The target is a DUF3969 family protein from Xenorhabdus.

Target sequence: MDFDYRLQDKHAAKFVSFIILGVLYSLDKKLISIDEAEGFIFMPYVSKVVKQTKVPGALSDVDAVVKIINAACELDDLERLRPELLSESIQTLIEETFLVIKNSKEIERLVNKDVSILK

Starting nanobody, numbered sequentially along its chain: EVKLVESGGGLVQPGGSLRLSCAASGFTIEFYIMGWYRQTPGKQRDLVADILILGVEIYGDSVKGRFTISRDNTKNTVYLQMNSLKPEDTAVYYCAAKEGGEKEYDYWGQGTQVTVSS

Modelled complex:
């Protein structure tokens, strides 16, 4: 049984930015490890999928979200090589994610979205 | 087409300074880990410096405190400021780039010679 959440590509960057913020905050509060955060969202595959949602000719946050994911992929290396900077770097990513959310255009009501469970 | 073009190498006396530049085209450096490596004949390439997407700087032990990596995203260019140069810094210096999360560098420049001799 799968959990599916469907939305249009033009909303993908903002949707992902909410998830990024939740994962970064969970990481900052030590509720999850870097390994779990990377296994959930901070991996090159996810940034490539988000990049593919860019709508030609439309102003979007896709590039900013892709940059945040790619930078968050560095957190395991940062923990190994410069652990004294890890907390500060997570906070920087949180602040960048705040700016993406703050500056993104308000989405109209999404009442037609489907959430489904496949039998 | 991705290109990395180094410049600024040359001959300098011990104790002197040089500034290397690496101009990138075909991609935006803001989204990449950028680095400098160096190689002497008969040896493997050694890490000189990396600058992470987050702006964190990583240095090889032999250059720490003397060299500074930086980038200017508006010029799509990475720099290596080399101070207090020593004869053992003599090498070909290469610029390199990789995407975040990747283990190997995807792109390398042609190299620029730095020679430190009295």
């Amino acid at each position: 049984m799968d959990f599916d959440y469907r939305l249009q590509d033009k909303h993908a960057a903002k949707f992902v930015s909410f998830i990024i913020l939740g994962v970064l905050y969970s990481l900052d509060k030590k509720l999850i490890s870097i390994d779990e955060a990377e296994g959930f969202i901070f991996m090159p595959y996810v940034s490539k999928v988000v990049k593919q949602t860019k709508v030609p000719g439309a102003l979007s946050d896709v590039d900013a979200v892709v940059k945040i994911i790619n930078a968050a992929c560095e957190l395991d290396d940062l923990e190994r090589l410069r652990p004294e900077l890890l907390s500060e770097s997570i906070q920087t990513l949180i602040e960048e994610t705040f700016l993406v959310i703050k500056n993104s255009k308000e989405i109209e009501r999404l009442v037609n979205k489907d959430v489904s469970i496949l039998k | 087409e991705v290109k990395l073009v180094e410049s600024g190498g040359g001959l300098v006396q011990p104790g002197g300074s040089l500034r290397l530049s690496c101009a990138a085209s075909g991609f935006t450096i803001e989204f990449y880990i950028m680095g400098w490596y160096r190689q002497t004949p008969g040896k493997q390439r050694d890490l000189v410096a990396d600058i992470l997407i987050l702006g964190v700087e990583i240095y090889g032990d032999s250059v720490k405190g003397r060299f500074t990596i930086s980038r200017d995203n508006t010029k799509n260019t990475v720099y290596l400021q080399m101070n207090s140069l020593k004869p053992e810094d003599t090498a070909v210096y290469y610029c390199a780039a990789k995407e975040g999360g990747e283990k190997e560098y995807d792109y390398w420049g042609q190299g620029t010679q730095v020679t430190v001799s009295s």

All structures and effects on binding described here were computed, and none was observed in an experiment.

## Mutant 1: V56T/E99D

V56T/E99D was predicted to be deleterious, so the starting design remained the running best. In the binder's CDR2, V56 had rested against target L78, R82 and L85, whereas threonine kept only L78. In CDR3, position 99 only grazed the target with either acid. Threonine is shaped like valine but replaces a methyl with a hydroxyl, which may suit this leucine-rich patch less well, although the edits were not separated.

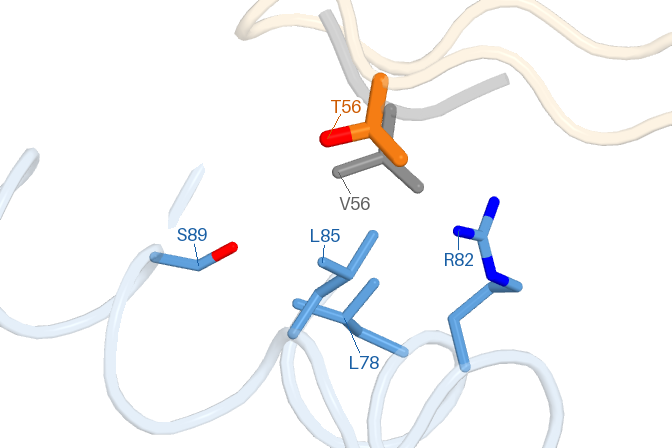
V56T beside target L78, R82, L85 and S89, with the old side chain in gray, the new one in orange and target residues in blue. The close-ups each come from a single predicted structure, whose polar contacts are dashed; the description keeps to bonds found in a majority of the models.

## Mutant 2: V56Q/G101I

V56Q/G101I gave a large predicted loss and was dropped. The nanobody could not be placed reliably on the target, leaving the new contacts unknown. Glutamine put a long polar group where valine had met target L78, R82 and L85. Isoleucine added bulk to CDR3 where G101 had skimmed target P44 and C73. Either could have disturbed the fit.

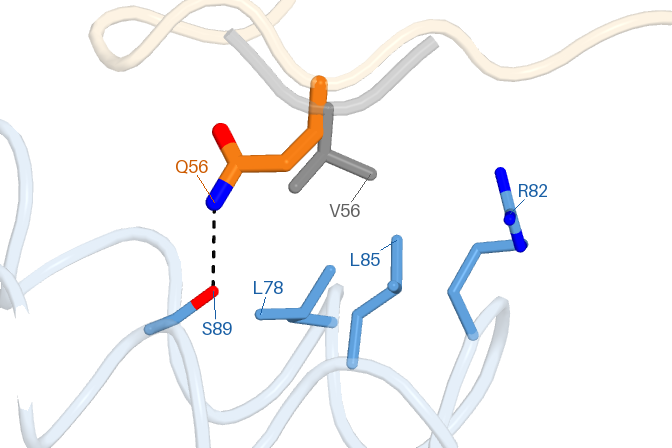
V56Q with target L78, R82, L85 and S89.

## Mutant 3: F31N/G100W

The prediction for F31N/G100W was a loss, and the starting design stood. No dependable binding geometry emerged. Asparagine removed the CDR1 ring that had lain against target K67, while tryptophan demanded much more room in CDR3 near target P44, N70 and C73. Lost packing and crowding were both plausible causes.

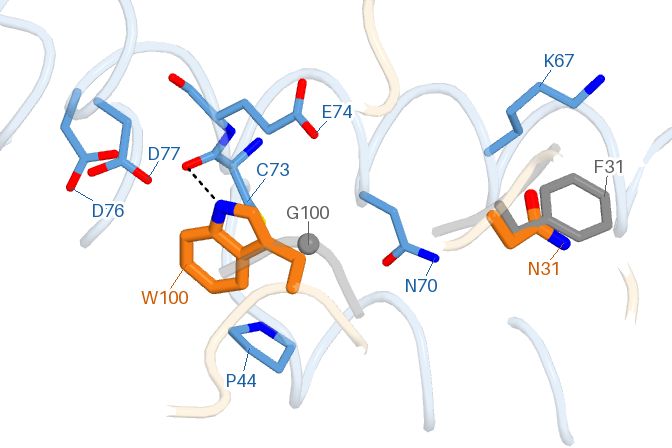
G100W and F31N near target P44, K67, N70, C73 and E74.

## Mutant 4: L52F

L52F was predicted to be beneficial and became the running best. The CDR2 leucine had only brushed target L78, but phenylalanine lay against target E74 and D77. Binder F31 also gained a backbone hydrogen bond to target N70. Acidic side chains have carbon stems that a ring can cover, so the larger residue probably filled space that leucine had left open.

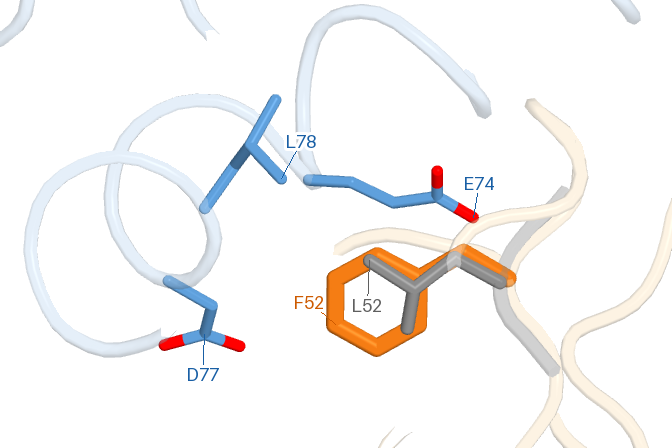
L52F beside target E74, D77 and L78.

## Mutant 5: V56I/E99Q/G100P

V56I/E99Q/G100P brought a predicted gain, and all three edits were carried forward. Isoleucine met target L78 and L85, just as valine had in the running best. In CDR3, position 99 exchanged a salt bridge with target K51 for a hydrogen bond to N70, and proline settled against target N70 and E74 where glycine had made only glancing contact. Binder L54 gained a backbone hydrogen bond to target E74. Proline may have stiffened the loop while adding contact surface, but no single edit could be credited.

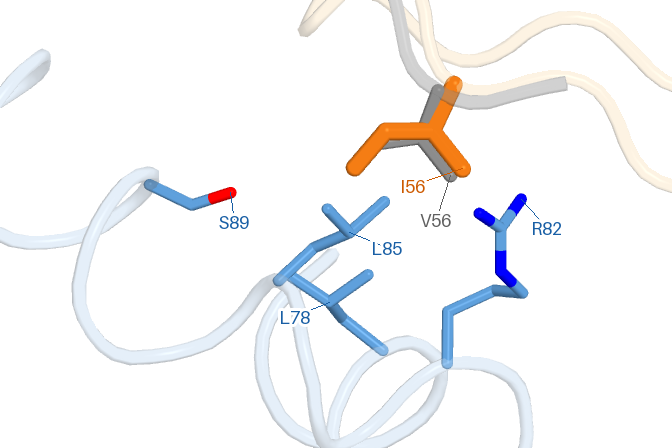
V56I among target L78, R82, L85 and S89.

## Mutant 6: F52S/I58N

F52S/I58N was predicted to be strongly deleterious and was discarded. Serine offered a hydrogen bond to target E74 in place of the ring's coverage of E74 and D77. Further along CDR2, asparagine gave up the contacts of I58 with target L81 and R82. The nanobody shifted, and its F31 lost target V66 and the bond to N70. Removing nonpolar bulk from CDR2 seemed to unsettle CDR1 as well.

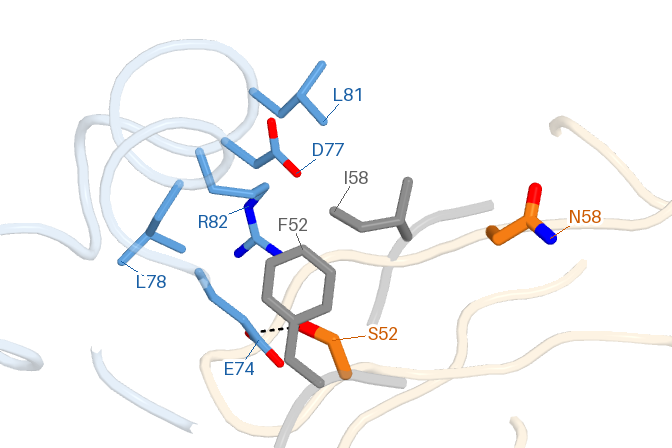
F52S and I58N with target E74, D77, L78, L81 and R82.

## Mutant 7: F52L/L54M/E102N

A large predicted loss followed F52L/L54M/E102N, leaving the running best unchanged. Leucine at 52 reached target E74 but not D77. Nearby in CDR2, methionine at 54 kept target A71 but lost L93 and the backbone bond to E74, while CDR3 position 102 came away from target P44. Undoing the favorable L52F edit probably contributed, though all three positions lost contacts.

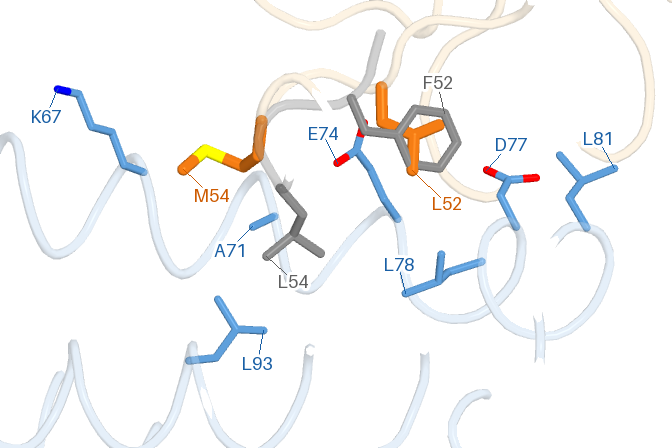
L54M and F52L near target A71, E74, D77, L78 and L93.

## Mutant 8: F31Y

F31Y alone was predicted to be strongly deleterious and was not kept. Like phenylalanine, tyrosine lay against target V66 and K67 and made the backbone bond to N70, but packing against target D63 became a hydrogen bond. These contacts did not explain so large an effect. One possibility is that partly burying the hydroxyl cost more than its new bond returned.

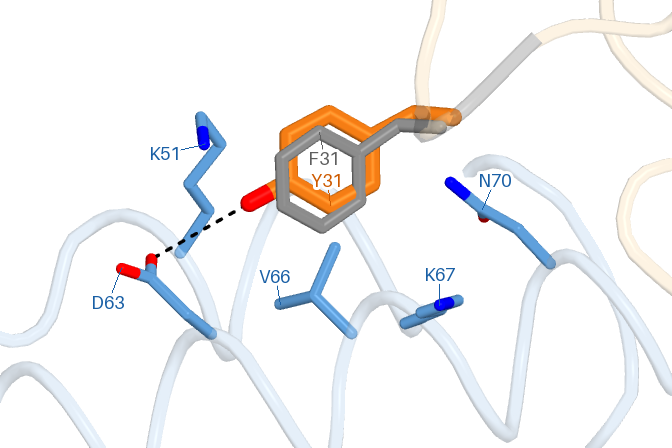
F31Y beside target K51, D63, V66, K67 and N70.

## Mutant 9: T28G/I56V

T28G/I56V produced a predicted gain and became the running best. Restoring valine at 56 added target R82 to the contacts with L78 and L85. CDR1 position 28 had no lasting contact before or after, although neighboring binder E30 lost its packing and salt bridge with target K67. The benefit could have come from valine's fit or from glycine allowing CDR1 a different shape.

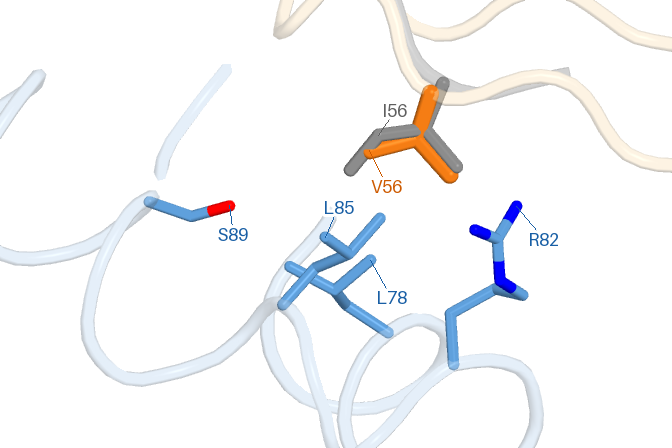
I56V with target L78, R82, L85 and S89.

## Mutant 10: F31M/I53L/Q99A

With F31M/I53L/Q99A came a large predicted loss, and the edits were set aside. Methionine at 31 retained target K67 but surrendered D63, V66 and the backbone bond to N70. In CDR2, leucine at 53 lost target K67. Alanine at 99 reached neither target P44 nor N70, and binder P100 and E102 also shed contacts. The damage was probably shared, since the interface thinned in all three loops.

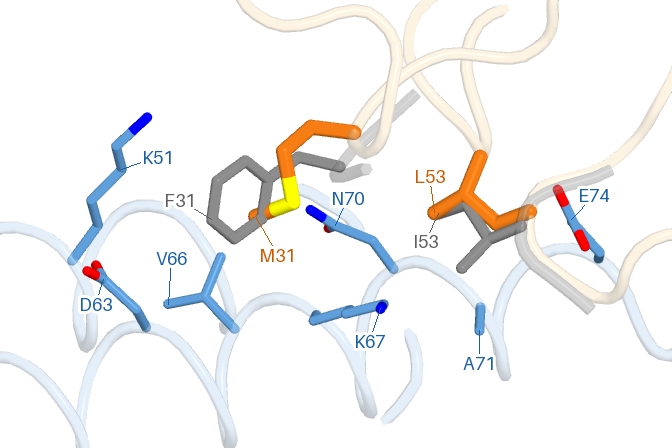
I53L and F31M near target D63, V66, K67, N70, A71 and E74.

## Mutant 11: I33K/F52K/V56D

I33K/F52K/V56D was predicted to be strongly deleterious and was rejected. Binder I33, in CDR1, had touched target E74, and F52 had covered target E74, D77 and L78. Both lysines formed salt bridges with D77, but position 33 lost E74 and position 52 lost L78. Aspartate at 56 kept only target L78, with no bridge to nearby R82. The new charge pairs apparently could not make up for the lost nonpolar packing.

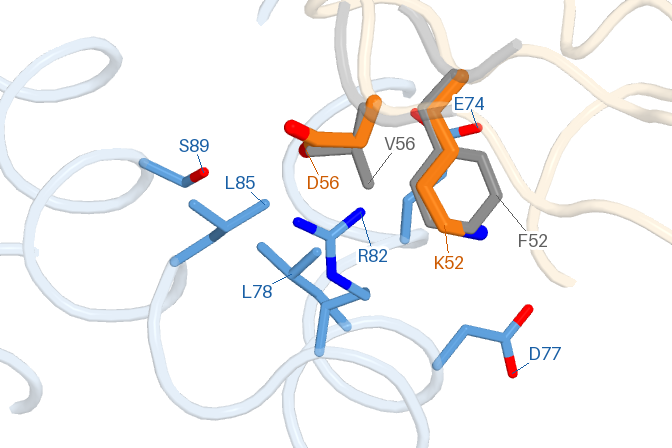
F52K and V56D with target E74, D77, L78, R82 and L85.

## Mutant 12: I58N

On its own, I58N was predicted to be neutral, and the running best kept isoleucine. Contacts with target L81 and R82 dwindled to a light touch on L81, suggesting that this packing contributed little. That pointed to F52S as the likelier cause of the predicted loss in mutant 6, although the background had since changed.

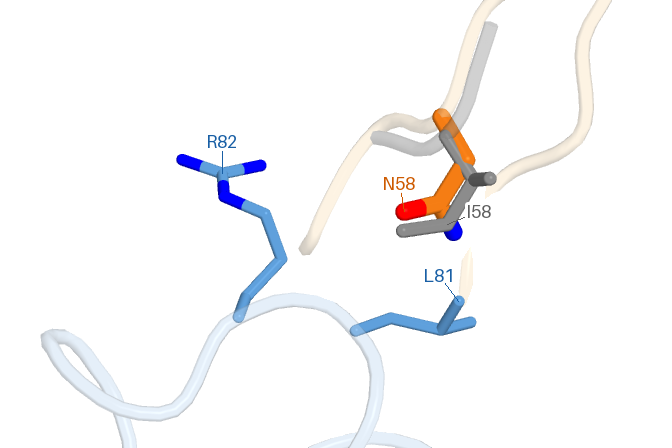
I58N beside target L81 and R82.

## Mutant 13: E30D/I53Y/L54I

E30D/I53Y/L54I led to a large predicted loss and went no further. The modelled complex was too uncertain to read. Binder E30 had only skimmed target K67, but I53 had nestled among target K67, N70, A71 and E74, and L54 against target A71, S89 and L93. A bulky tyrosine or a differently branched neighbor may not have fitted so close to these helices.

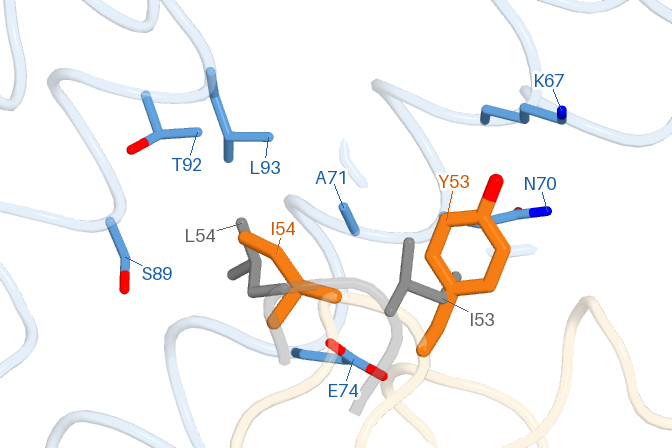
I53Y and L54I among target K67, N70, A71, E74, S89 and L93.

## Mutant 14: V56Y/Q99Y

V56Y/Q99Y was predicted to be deleterious, so the running best stood. Tyrosine at 56 hydrogen-bonded to the backbone of target L78 but lost L85. Tyrosine at 99 kept target P44 and N70, adding contact with K48 and a hydrogen bond to S47. Meanwhile, binder F52 lost target D77, binder E57 lost its backbone bond to target R82, and binder P100 lost target E74. The large rings may have made their contacts by displacing their neighbors.

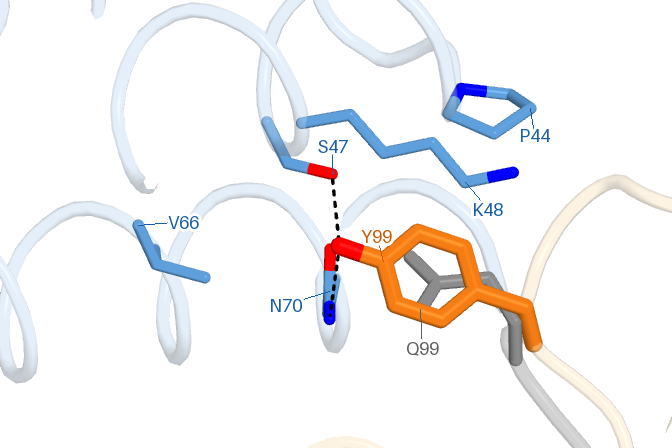
Q99Y with target P44, S47, K48, V66 and N70.

## Mutant 15: F31D/I53N/P100Y

For F31D/I53N/P100Y the predicted loss was large, and nothing was carried forward. Aspartate at 31 hydrogen-bonded to target N70 but abandoned D63, V66 and K67. Asparagine at 53 added a hydrogen bond to target E74 while losing K67 and N70. Tyrosine at 100 kept proline's contacts and reached target P44, which binder E102 lost. Trading nonpolar contact for polar bonds was a likely cost, though the tyrosine could have contributed.

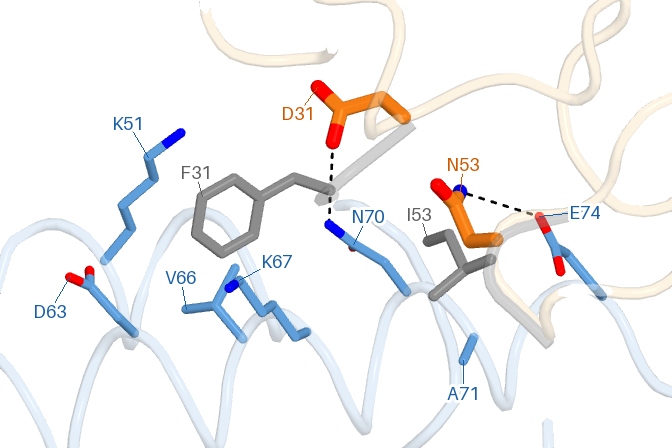
I53N and F31D near target D63, V66, K67, N70, A71 and E74.

## Mutant 16: I33R

I33R made no appreciable predicted difference and was not adopted. Arginine replaced packing against target E74 with salt bridges to E74 and D77, while binder L54 lost its backbone bond to E74. These changes may have roughly cancelled. Positive charge thus seemed tolerable at 33, hinting that the edits at 52 and 56 mattered more in mutant 11.

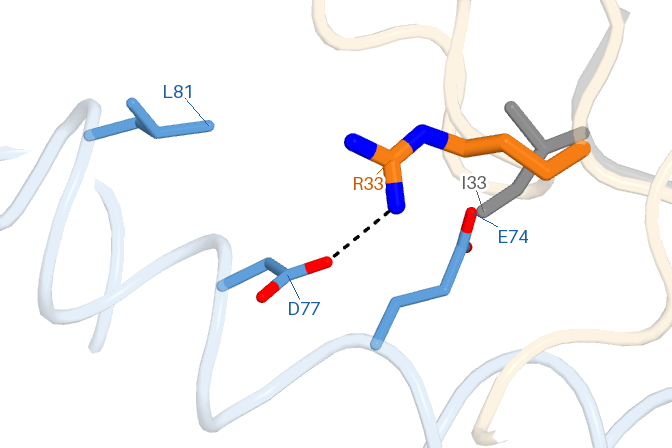
I33R beside target E74, D77 and L81.

## Mutant 17: I33Y/L54K/Q99A

I33Y/L54K/Q99A was predicted to be strongly deleterious and was dropped. Tyrosine at 33 only grazed target E74 and L81. Lysine at 54 found a salt bridge with target E96 but lost S89, L93 and the backbone bond to E74. Alanine at 99 again gave up target P44 and N70. Binder F31 and I53 lost contacts too, suggesting a general loosening that the added charge pairing did not offset.

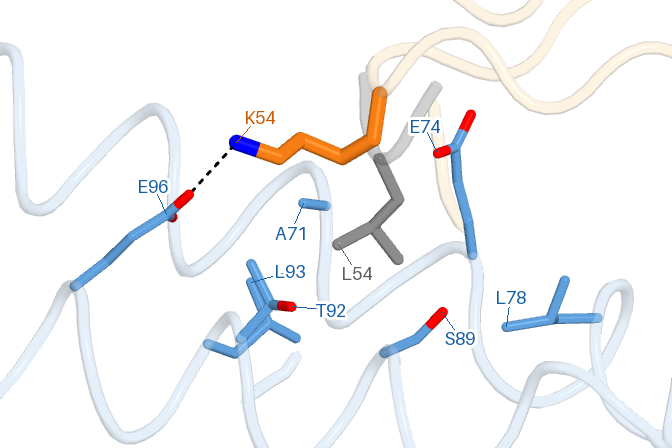
L54K among target A71, E74, S89, L93 and E96.

## Mutant 18: I53L

I53L by itself gave a predicted loss, so isoleucine stayed. Leucine preserved the contacts with target N70, A71 and E74, including the backbone bond, but no longer reached K67. Binder P100 also lost target E74, as it had in mutant 10. Because these two side chains are isomers of similar hydrophobicity, the result suggested that the site was sensitive to where the side chain branches.

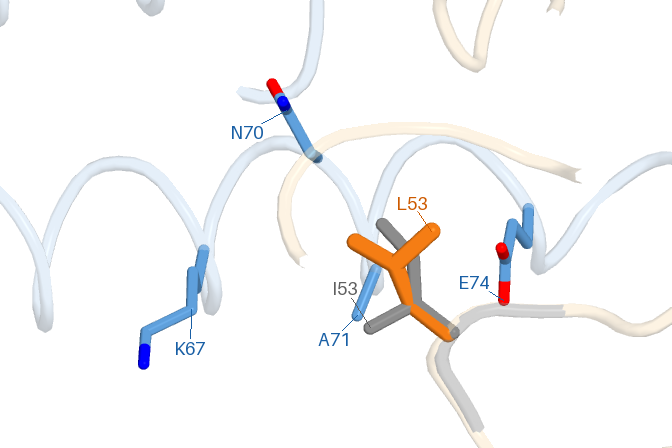
I53L with target K67, N70, A71 and E74.

## Mutant 19: F52P/V56K/G101A

F52P/V56K/G101A resulted in a large predicted loss and was discarded. No trustworthy arrangement of the complex was obtained, so any explanation is tentative. Proline removed the ring covering target E74, D77 and L78 and may have distorted CDR2. Lysine brought positive charge to a position facing target R82, L78 and L85, and alanine restricted CDR3 near target P44 and C73.

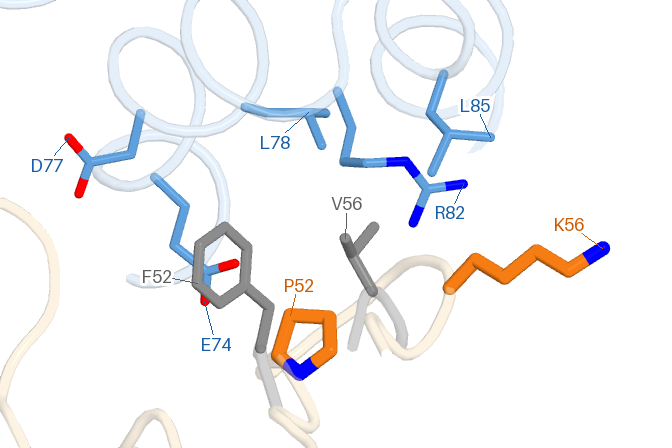
V56K and F52P near target E74, D77, L78, R82 and L85.

## The final design

The overall best was mutant 9, which differed from the start by T28G/L52F/E99Q/G100P. It showed a large predicted gain over the starting nanobody, and its interface was modelled with confidence.

Final sequence: EVKLVESGGGLVQPGGSLRLSCAASGFGIEFYIMGWYRQTPGKQRDLVADIFILGVEIYGDSVKGRFTISRDNTKNTVYLQMNSLKPEDTAVYYCAAKQPGEKEYDYWGQGTQVTVSS

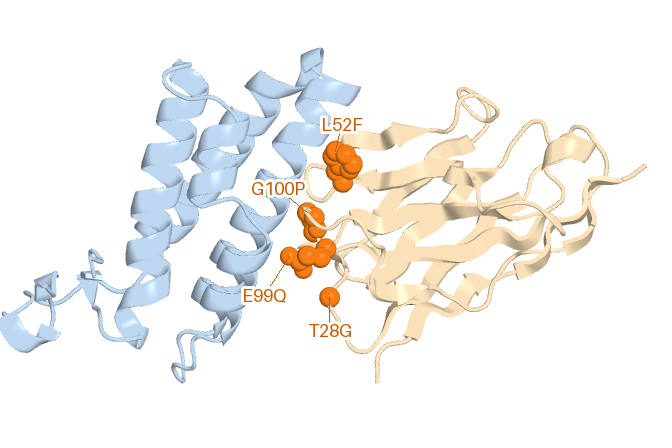
The final complex, with the target in pale blue, the binder in pale orange and side chains that differ from the start as orange spheres.

## What this target wants from a binder

The predictions favored closely fitting nonpolar side chains against the target's helices, even where the target residues were charged. In CDR2, that meant phenylalanine at 52 over target E74, D77 and L78, and isoleucine at 53 among target K67, N70, A71 and E74. In CDR1, it meant phenylalanine at 31 against target D63, V66 and K67. Single edits supported each of these preferences.

On the less direct evidence of combined edits, the predictions also favored leucine at 54 against target A71, S89 and L93, and a compact valine at 56 against target L78, R82 and L85. In CDR3, they favored glutamine at 99 hydrogen-bonding to target N70, with proline at 100 against target N70, C73 and E74. Binder positions 33 and 58 appeared more forgiving, tolerating arginine and asparagine respectively.

The changes to avoid, by these predictions, were polar or charged replacements at binder positions 31, 52, 53, 54 and 56. Mutants with added aromatic bulk at 53, 56, 99 or 100, or with alanine at 99, also fared poorly, though each carried several edits. A new hydrogen bond or salt bridge was seldom predicted to repay the packing given up to make it.